Stepwise substitutions in a nanobody designed against a DUF304 domain-containing protein

The target was a DUF304 domain-containing protein from Anaerolineae, possibly a single domain of it.

Target sequence: MSTHPDRWIEMQFDGTDALRIELNRRGHLWHGSASRLVSRSAVERGPLATVIGADFEAVRHQVIRTAHHALKH

Starting nanobody (VHH), numbered sequentially along the chain: QVQLVETGGGLVQPGGSLKLSCAASGSISSLYYMGWYRQAPGKQRELVATMLSGGSIFSEDSVKGRFTISRDNAKNTVYLQMNSLKPEDTAVYYCNAGTRGRDSSEYWGQGTQVTVSS

Computed backbone of the complex, before any changes:
């Protein structure tokens, strides 16, 4: 079986924040993550959101939605 | 394929200015973003500033007001005007660009050294 990477990169600037959204296909599943473009001094600040699922658009919308919620808090 | 070539680095005194250039060539019509990262010895590479194809800009707080990113669409070149340089700006500056789509690609230049020292 051969697989090739499907990779989606999207950036969203939201006032004073900026997000990098990345989705990568691994087998039958999309792995989505969203992070701030700039990591300040917070040591364990990982991604704001991670979502895994079979449907590209569902994963993309959910990871973006979750990340925007996290930015408000 | 996209090739990125940085120029404009050098040695400058604190308070001085430099202008970096990054020329993009190759399959450039689908580029979604272009920008600058920097890496100082012993530190992680960090974003300096980036510009989306629609013109939106984001820059890191420590360089806001001092560094300005701009683009010449006719030359497919992105610039970083660096003013009021400080020793902590010393780093290798890398051009970064990428495409959007279901098979996005990301590209990096070789880097140009900026040294701020008296």
């Amino acid at each position: 079986m051969s697989t090739h990477p499907d990779r989606w990169i999207e950036m969203q600037f939201d006032g004073t924040d900026a997000l990098r959204i990345e989705l990568n296909r691994r087998g039958h599943l999309w792995h989505g993550s969203a992070s701030r473009l700039v990591s300040r001094s917070a040591v364990e600040r990982g991604p704001l959101a991670t979502v895994i699922g079979a449907d590209f658009e569902a994963v993309r919308h959910q990871v973006i939605r979750t990340a925007h919620h996290a930015l408000k808090h | 394929q996209v090739q990125l070539v940085e120029t404009g680095g050098g040695l400058v005194q604190p308070g001085g200015s430099l202008k970096l250039s990054c020329a993009a060539s190759g399959s450039i019509s689908s580029l979604y973003y272009m920008g600058w990262y920097r890496q100082a010895p012993g530190k992680q590479r960090e974003l300096v500033a980036t510009m989306l194809s629609g013109g939106s800009i984001f820059s890191e707080d420590s360089v806001k007001g001092r560094f300005t990113i701009s683009r010449d669409n006719a030359k497919n070149t992105v610039y970083l005007q660096m003013n009021s340089l400080k020793p902590e700006d010393t780093a290798v500056y890398y051009c970064n660009a990428g495409t959007r789509g279901r098979d996005s690609s990301e590209y990096w230049g070789q880097g140009t050294q900026v040294t701020v020292s008296s």

All structures and binding effects were computed rather than measured, and they may be mistaken.

Step 1 made the substitution S104D in CDR3. Ser104 had hydrogen-bonded to the backbone of target Arg7 and rested against target Trp8 and Ile9. Predicted binding dropped sharply relative to the starting design, which remained the reference. The variant could not be placed reliably on the target. A carboxylate probably suited this site poorly, being costly to bury and unable to donate a hydrogen bond as the serine hydroxyl can.

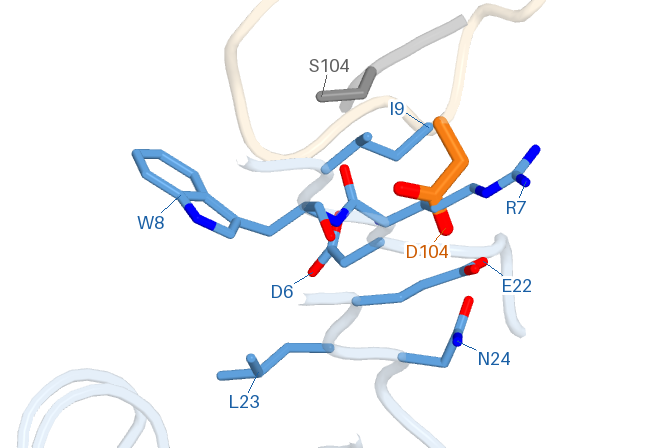
S104D overlaid on the earlier design's pose near target Arg7, Trp8 and Ile9, with the old side chain gray, the new one orange and target residues blue. These views use one predicted model apiece and draw its polar contacts as dashes; the description keeps to bonds found in a majority of the models.

Step 2 introduced Y32N in CDR1, where Tyr32 had lain against target Glu10 and hydrogen-bonded to the backbone of target Met11. The variant was predicted to bind worse and was set aside. No dependable binding geometry emerged. Asparagine, although polar, may have been too short to replace the ring and its hydroxyl.

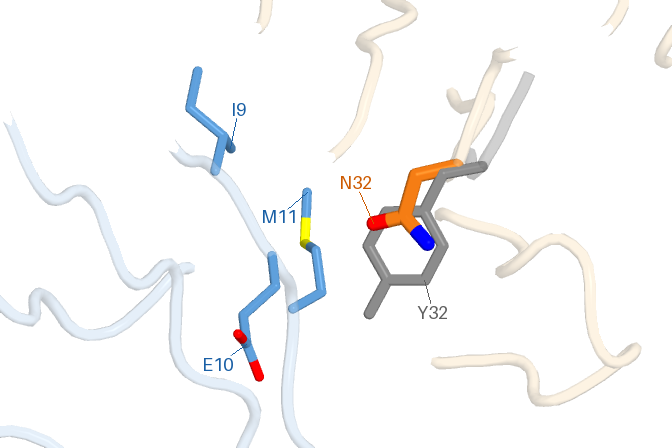
Y32N beside target Ile9, Glu10 and Met11.

Step 3 combined Y33F+R100K. Tyr33 in CDR1 had contacted target Ile9 and Met11. Arg100 in CDR3 had touched target Trp8 and formed a salt bridge with target Glu10, while lying near the like charge of target Arg60. Against the reference, modelled binding was stronger, and the pair was carried forward. Phe33 kept both hydrophobic contacts. Lys100 retained Trp8 but lost both the salt bridge and the proximity to Arg60. A less polar ring or reduced repulsion could have helped, but this step did not separate them.

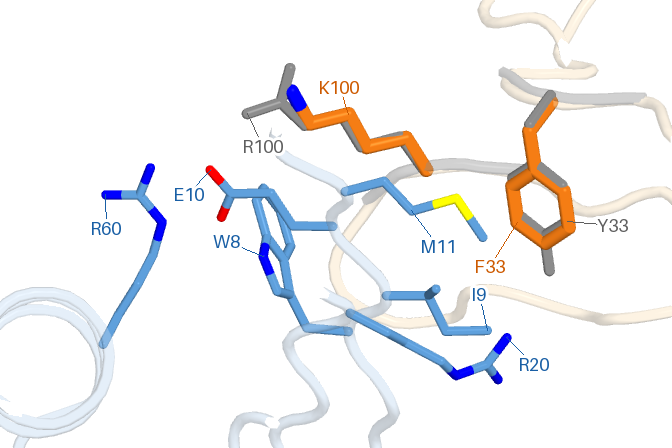
Y33F+R100K with target Trp8, Ile9, Glu10, Met11 and Arg60.

Step 4 placed G101H in CDR3, at a glycine that had only grazed target Arg7 and Trp8. The substitution left the binder holding the target far less tightly in the model, and it was not kept. The complex had no well-defined arrangement. The loop may have needed the small size or backbone freedom of glycine.

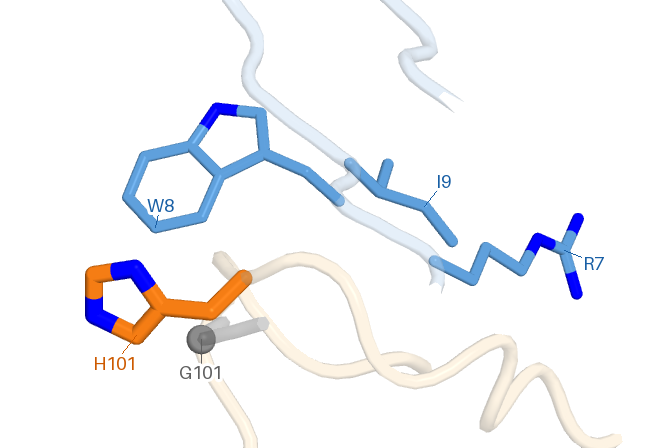
G101H overlaid on the earlier design's pose beside target Arg7, Trp8 and Ile9.

Step 5 paired Y32H+T99I. Tyr32 had engaged target Glu10 and the Met11 backbone, whereas Thr99 in CDR3 had made no consistent contact. The variant was discarded, as it was predicted to bind much worse. Its position on the target was unresolved, so the loss could have arisen at the tyrosine site, in the shape of CDR3, or both.

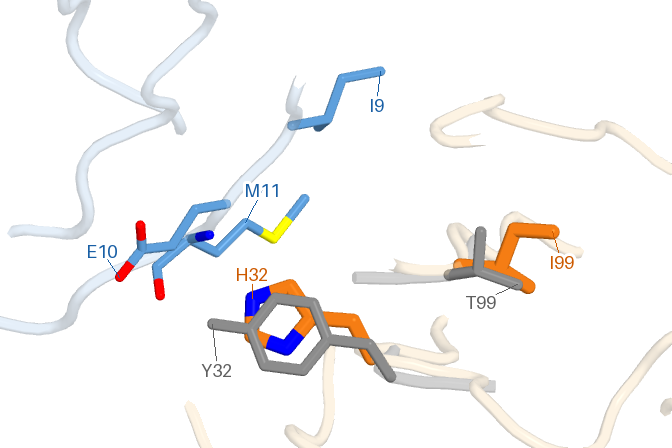
Y32H+T99I, shown with target Ile9, Glu10 and Met11.

Step 6 tried I57T in CDR2, where Ile57 had merely brushed target Phe13. Predicted binding rose, and the variant became the reference. Thr57 touched Phe13 just as lightly, so the contacts did not explain the gain. A polar side chain may simply have suited a position that buried little against the target.

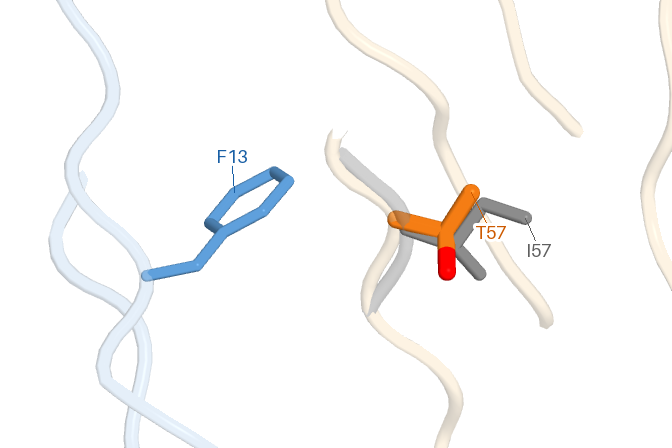
I57T near target Phe13.

Step 7 combined Y32Q+D103S. Tyr32 had contacted target Glu10 and Met11. Asp103 in CDR3 had shared a backbone-to-backbone hydrogen bond with target Arg7 while sitting close to the like-charged target Asp6. For this variant the computed interface was far weaker, and the reference stood. No trustworthy placement was obtained. Any relief of charge repulsion was apparently outweighed, perhaps by loss of the aromatic ring.

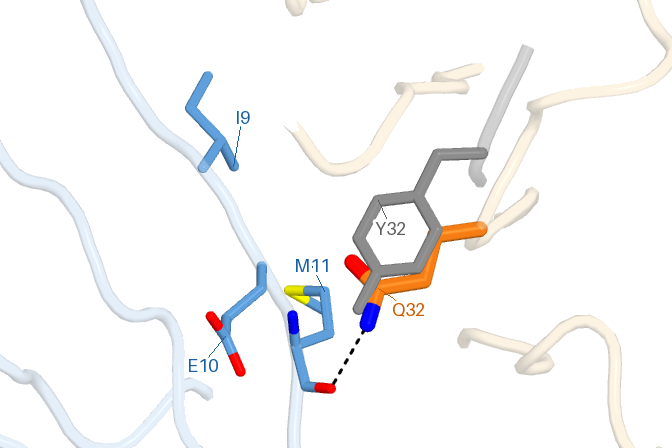
Y32Q beside target Ile9, Glu10 and Met11.

Step 8 introduced T50I in CDR2, where Thr50 had rested on target Phe13. Against the reference, predicted binding was about equivalent, and the substitution was not adopted. Ile50 reached target Met11 as well as Phe13, and binder Glu106 no longer lay near the like charge of target Glu22. The hydrophobic patch seemed to accommodate isoleucine without rewarding the added contact.

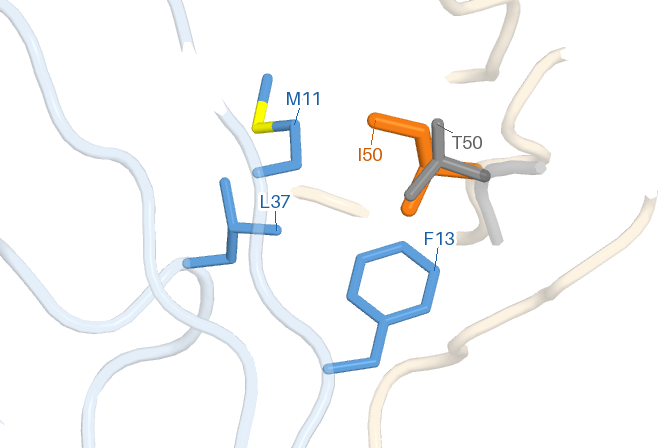
T50I with target Met11, Phe13 and Leu37.

Step 9 made F33R+D103E. In the reference, Phe33 had leaned on target Met11, and Asp103 had bonded to the target Arg7 backbone near Asp6. The pair left the binder with a much looser predicted hold and was rejected. The model settled on no clear complex. Arginine would have brought charge to a hydrophobic contact, and glutamate preserved the negative charge near Asp6, but neither effect was isolated.

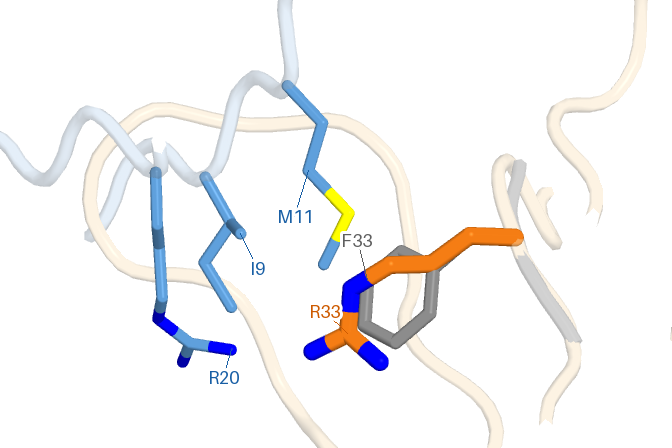
F33R overlaid on the earlier design's pose near target Ile9, Met11 and Arg20.

Step 10 paired Y32H+D103S, replacing the tyrosine at target Glu10 and Met11 and the aspartate at target Arg7. This variant was set aside, with weaker predicted binding. His32 preserved both the Glu10 contact and the hydrogen bond to the Met11 backbone. Ser103 lost the backbone bond and only skimmed target Pro5 and Arg7. Binder Glu106 lost its salt bridge to Arg7, along with its proximity to target Glu22. The decline was milder than with Y32Q+D103S, suggesting that a ring able to donate a hydrogen bond replaced tyrosine better than glutamine did.

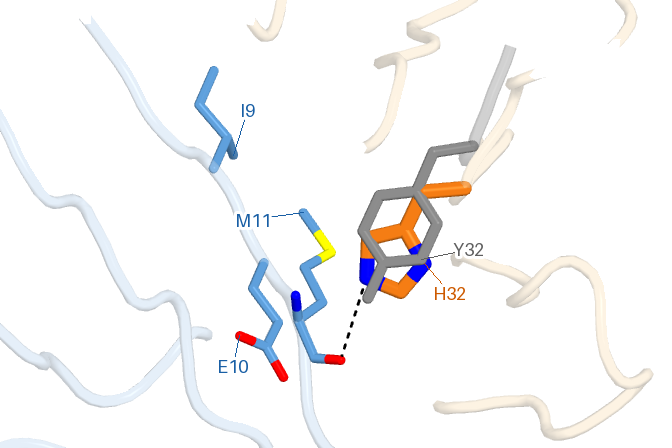
Y32H beside target Ile9, Glu10 and Met11.

Step 11 tried F33G+D103E, at the residues that had met target Met11 and the target Arg7 backbone, respectively. Modelled binding fell steeply, and the reference was retained. The binder found no convincing position. Glycine removed the ring that had covered Met11, although D103E, shared with step 9, could also have contributed to both losses.

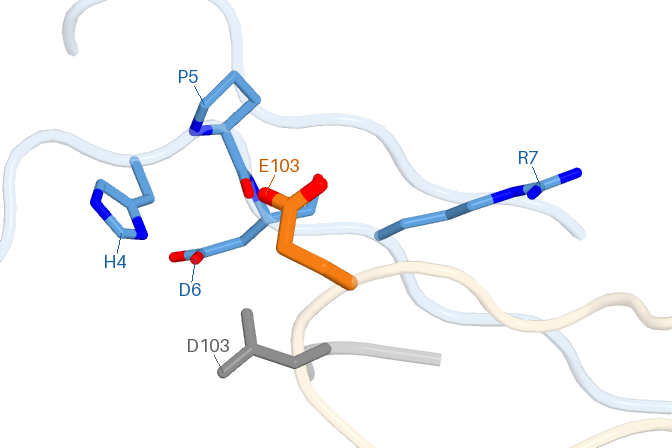
D103E overlaid on the earlier design's pose near target His4, Pro5, Asp6 and Arg7.

Step 12 combined T99P+S104K. Thr99 had lacked a stable contact, while Ser104 had hydrogen-bonded to the backbone of target Arg7 and Ile9 and nestled against Trp8 and Ile9. The variant was predicted to bind far worse and was not kept. Its binding mode was uncertain. Lysine was probably too long for so close an approach, and proline may have distorted the loop.

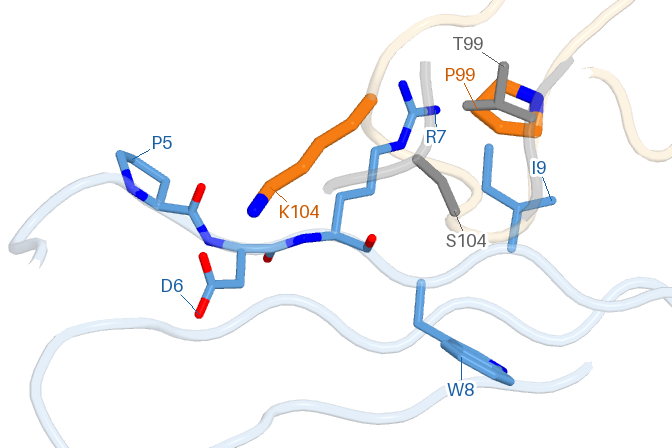
T99P+S104K overlaid on the earlier design's pose along target Pro5 to Ile9.

Step 13 made the reversion F33Y, at the ring that had contacted target Met11. Against the reference, computed binding was weaker, so Phe33 stayed. Tyr33 touched target Ile9 as well as Met11, but binder Lys100 lost target Trp8, and binder Glu106 no longer sat near target Glu22. This single substitution showed a predicted preference for phenylalanine, plausibly because the hydroxyl was unhelpful on a hydrophobic surface. The separate effect of R100K remained unknown.

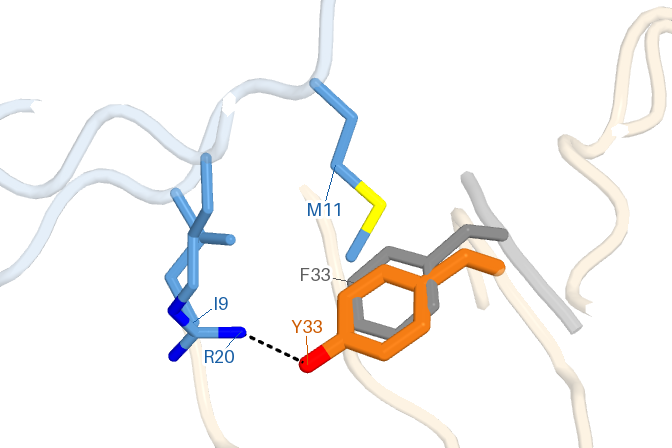
F33Y with target Ile9, Met11 and Arg20.

Step 14 introduced F58R+R102L. Phe58 in CDR2 had spanned target Phe13, Thr16, Asp17 and Ala18. Arg102 in CDR3 had paired its backbone with target Arg7 and lain against target Phe56. The substitutions left the binder attached far less tightly in the prediction and were dropped. No reliable complex was modelled. Losing the broad aromatic contact was a plausible cause, but the two changes could not be disentangled.

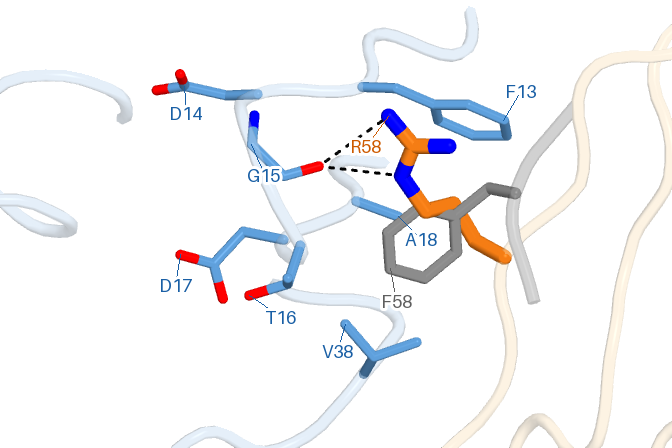
F58R among target Phe13, Thr16, Asp17, Ala18 and Val38.

Step 15 paired T50I+S105Q. Thr50 had touched target Phe13, and Ser105 in CDR3 had made no lasting contact. The variant was kept as the new reference, with better predicted binding. Ile50 again contacted target Met11 and Phe13, while Gln105 had no steady partner. Binder Tyr32 gained packing against Met11, binder Arg102 formed a salt bridge with target Glu57, and the binder Glu106 to target Glu22 proximity disappeared. Since T50I alone had been neutral, the gain appeared to require Gln105, alone or together with Ile50, perhaps through an effect on CDR3 conformation.

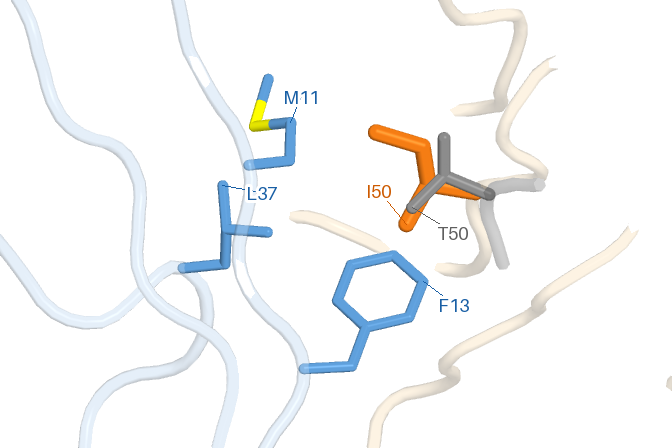
T50I beside target Met11, Phe13 and Leu37.

Step 16 tried Y32F+I50L. Tyr32 had contacted target Glu10 and Met11 and bonded to the Met11 backbone, and Ile50 had covered target Met11 and Phe13. Predicted binding dropped markedly, and neither substitution was retained. Leu50 kept both partners, but Phe32 kept only the packing against Met11. Binder Arg102 lost a backbone bond to target Asp6 and its salt bridge with target Glu57. The missing tyrosine hydroxyl was a likely cause, although leucine's different shape could not be excluded.

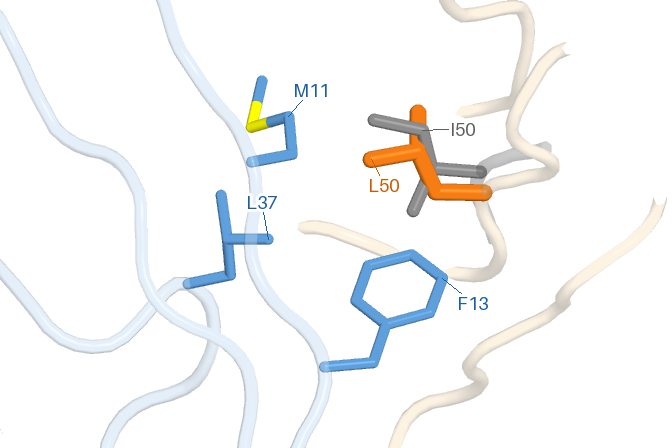
I50L with target Met11, Phe13 and Leu37.

Step 17 combined Y32F+D103M, exchanging the tyrosine bonded to target Met11 and the aspartate that had paired with target Arg7 near Asp6. The modelled interface was much weaker, and the reference stood. Phe32 touched Glu10 and Met11 without the hydrogen bond. Met103 kept the Arg7 backbone bond and contacted target His4 and Asp6, but binder Arg102 lost its interactions with target Pro5, Asp6 and Glu57. Both Phe32 variants had thus lost the same hydrogen bond, which suggested that it mattered without proving so.

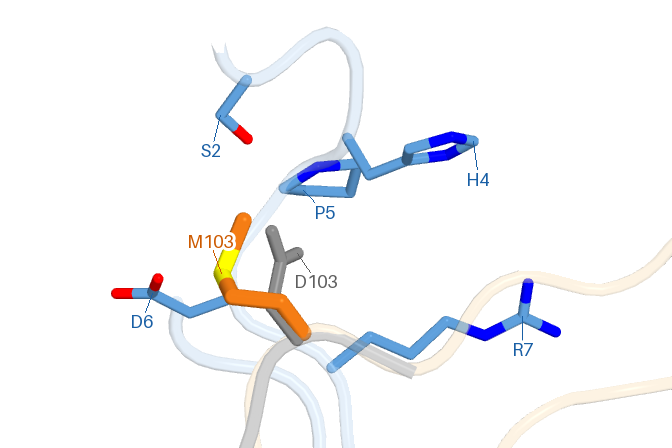
D103M near target His4, Pro5, Asp6 and Arg7.

Step 18 made T57S+S104F. Thr57 had lightly touched target Phe13, while Ser104 had bonded to the backbone of target Arg7 and Ile9 and fitted against Trp8 and Ile9. Against the reference, predicted binding was far weaker, and the pair was rejected. Ser57 still grazed Phe13, whereas Phe104 lay on Arg7 and Ile9 with no hydrogen bonds. Binder Ile50 gained target Leu37, but binder Phe33, Lys100 and Arg102 lost contacts with target Ile9, Trp8 and Asp6, respectively. The bulky ring probably pushed CDR3 off the target strand, though it was not tested alone.

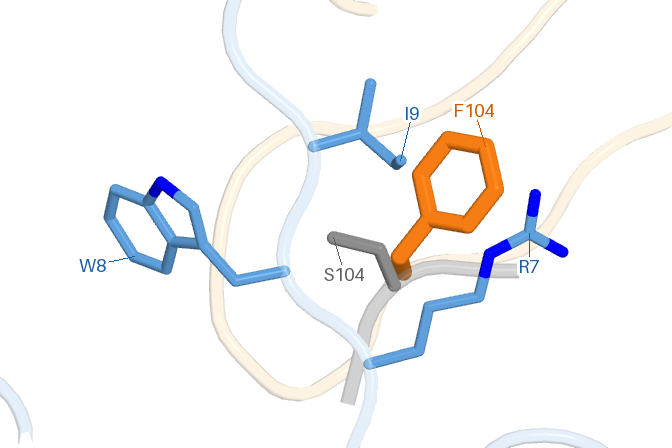
S104F beside target Arg7, Trp8 and Ile9.

The best design overall was that of step 15, carrying Y33F+T50I+I57T+R100K+S105Q. It was predicted to bind far better than the starting nanobody, with moderate confidence in the modelled interface.

Final sequence: QVQLVETGGGLVQPGGSLKLSCAASGSISSLYFMGWYRQAPGKQRELVAIMLSGGSTFSEDSVKGRFTISRDNAKNTVYLQMNSLKPEDTAVYYCNAGTKGRDSQEYWGQGTQVTVSS

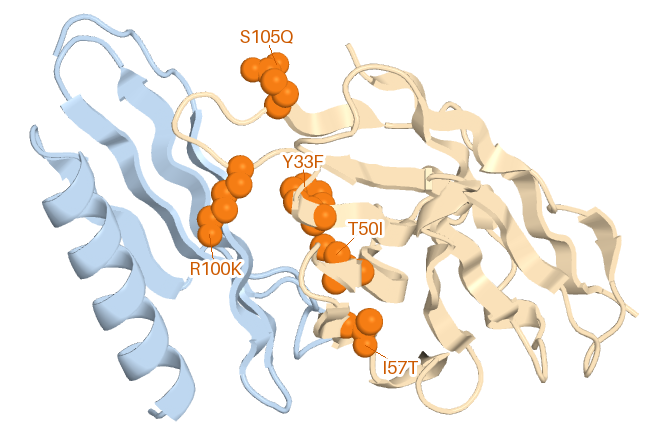
The whole final complex, with the target pale blue, the binder pale orange and side chains that differ from the start shown as orange spheres.

Taken together, the predictions favored a binder that hydrogen-bonded along the target strand from Arg7 to Met11. Binder residues 102 to 104 paired with the Arg7 backbone, with small, polar serine preferred at 104 and flexible glycine at 101. Tyrosine was favored at binder position 32, supplying both a ring and a hydrogen bond to the Met11 backbone. Binder Lys100 rested on target Trp8, and salt bridges linked binder Arg102 to target Glu57 and binder Glu106 to target Arg7 and Arg20.

The neighboring hydrophobic surface was matched by nonpolar binder side chains: Phe33 on target Ile9 and Met11, Ile50 and Leu52 on Met11 and Phe13, Phe58 across Phe13 and Thr16 to Ala18, and framework Leu47 on Leu37 and Val38. Position 50 also tolerated threonine, and Leu47 and Leu52 were never varied. At the margins, the predictions favored polar Thr57 and, alongside Ile50, Gln105.

The predictions disfavored charge or bulk at binder position 104, histidine at 101, an added hydroxyl at 33 and replacement of Tyr32. Variants that replaced the aromatic rings at 33 or 58, or altered Thr99 or Asp103, also fared poorly, even when the like charge beside target Asp6 was removed. Those substitutions were tested only in pairs, so the case against each was less certain.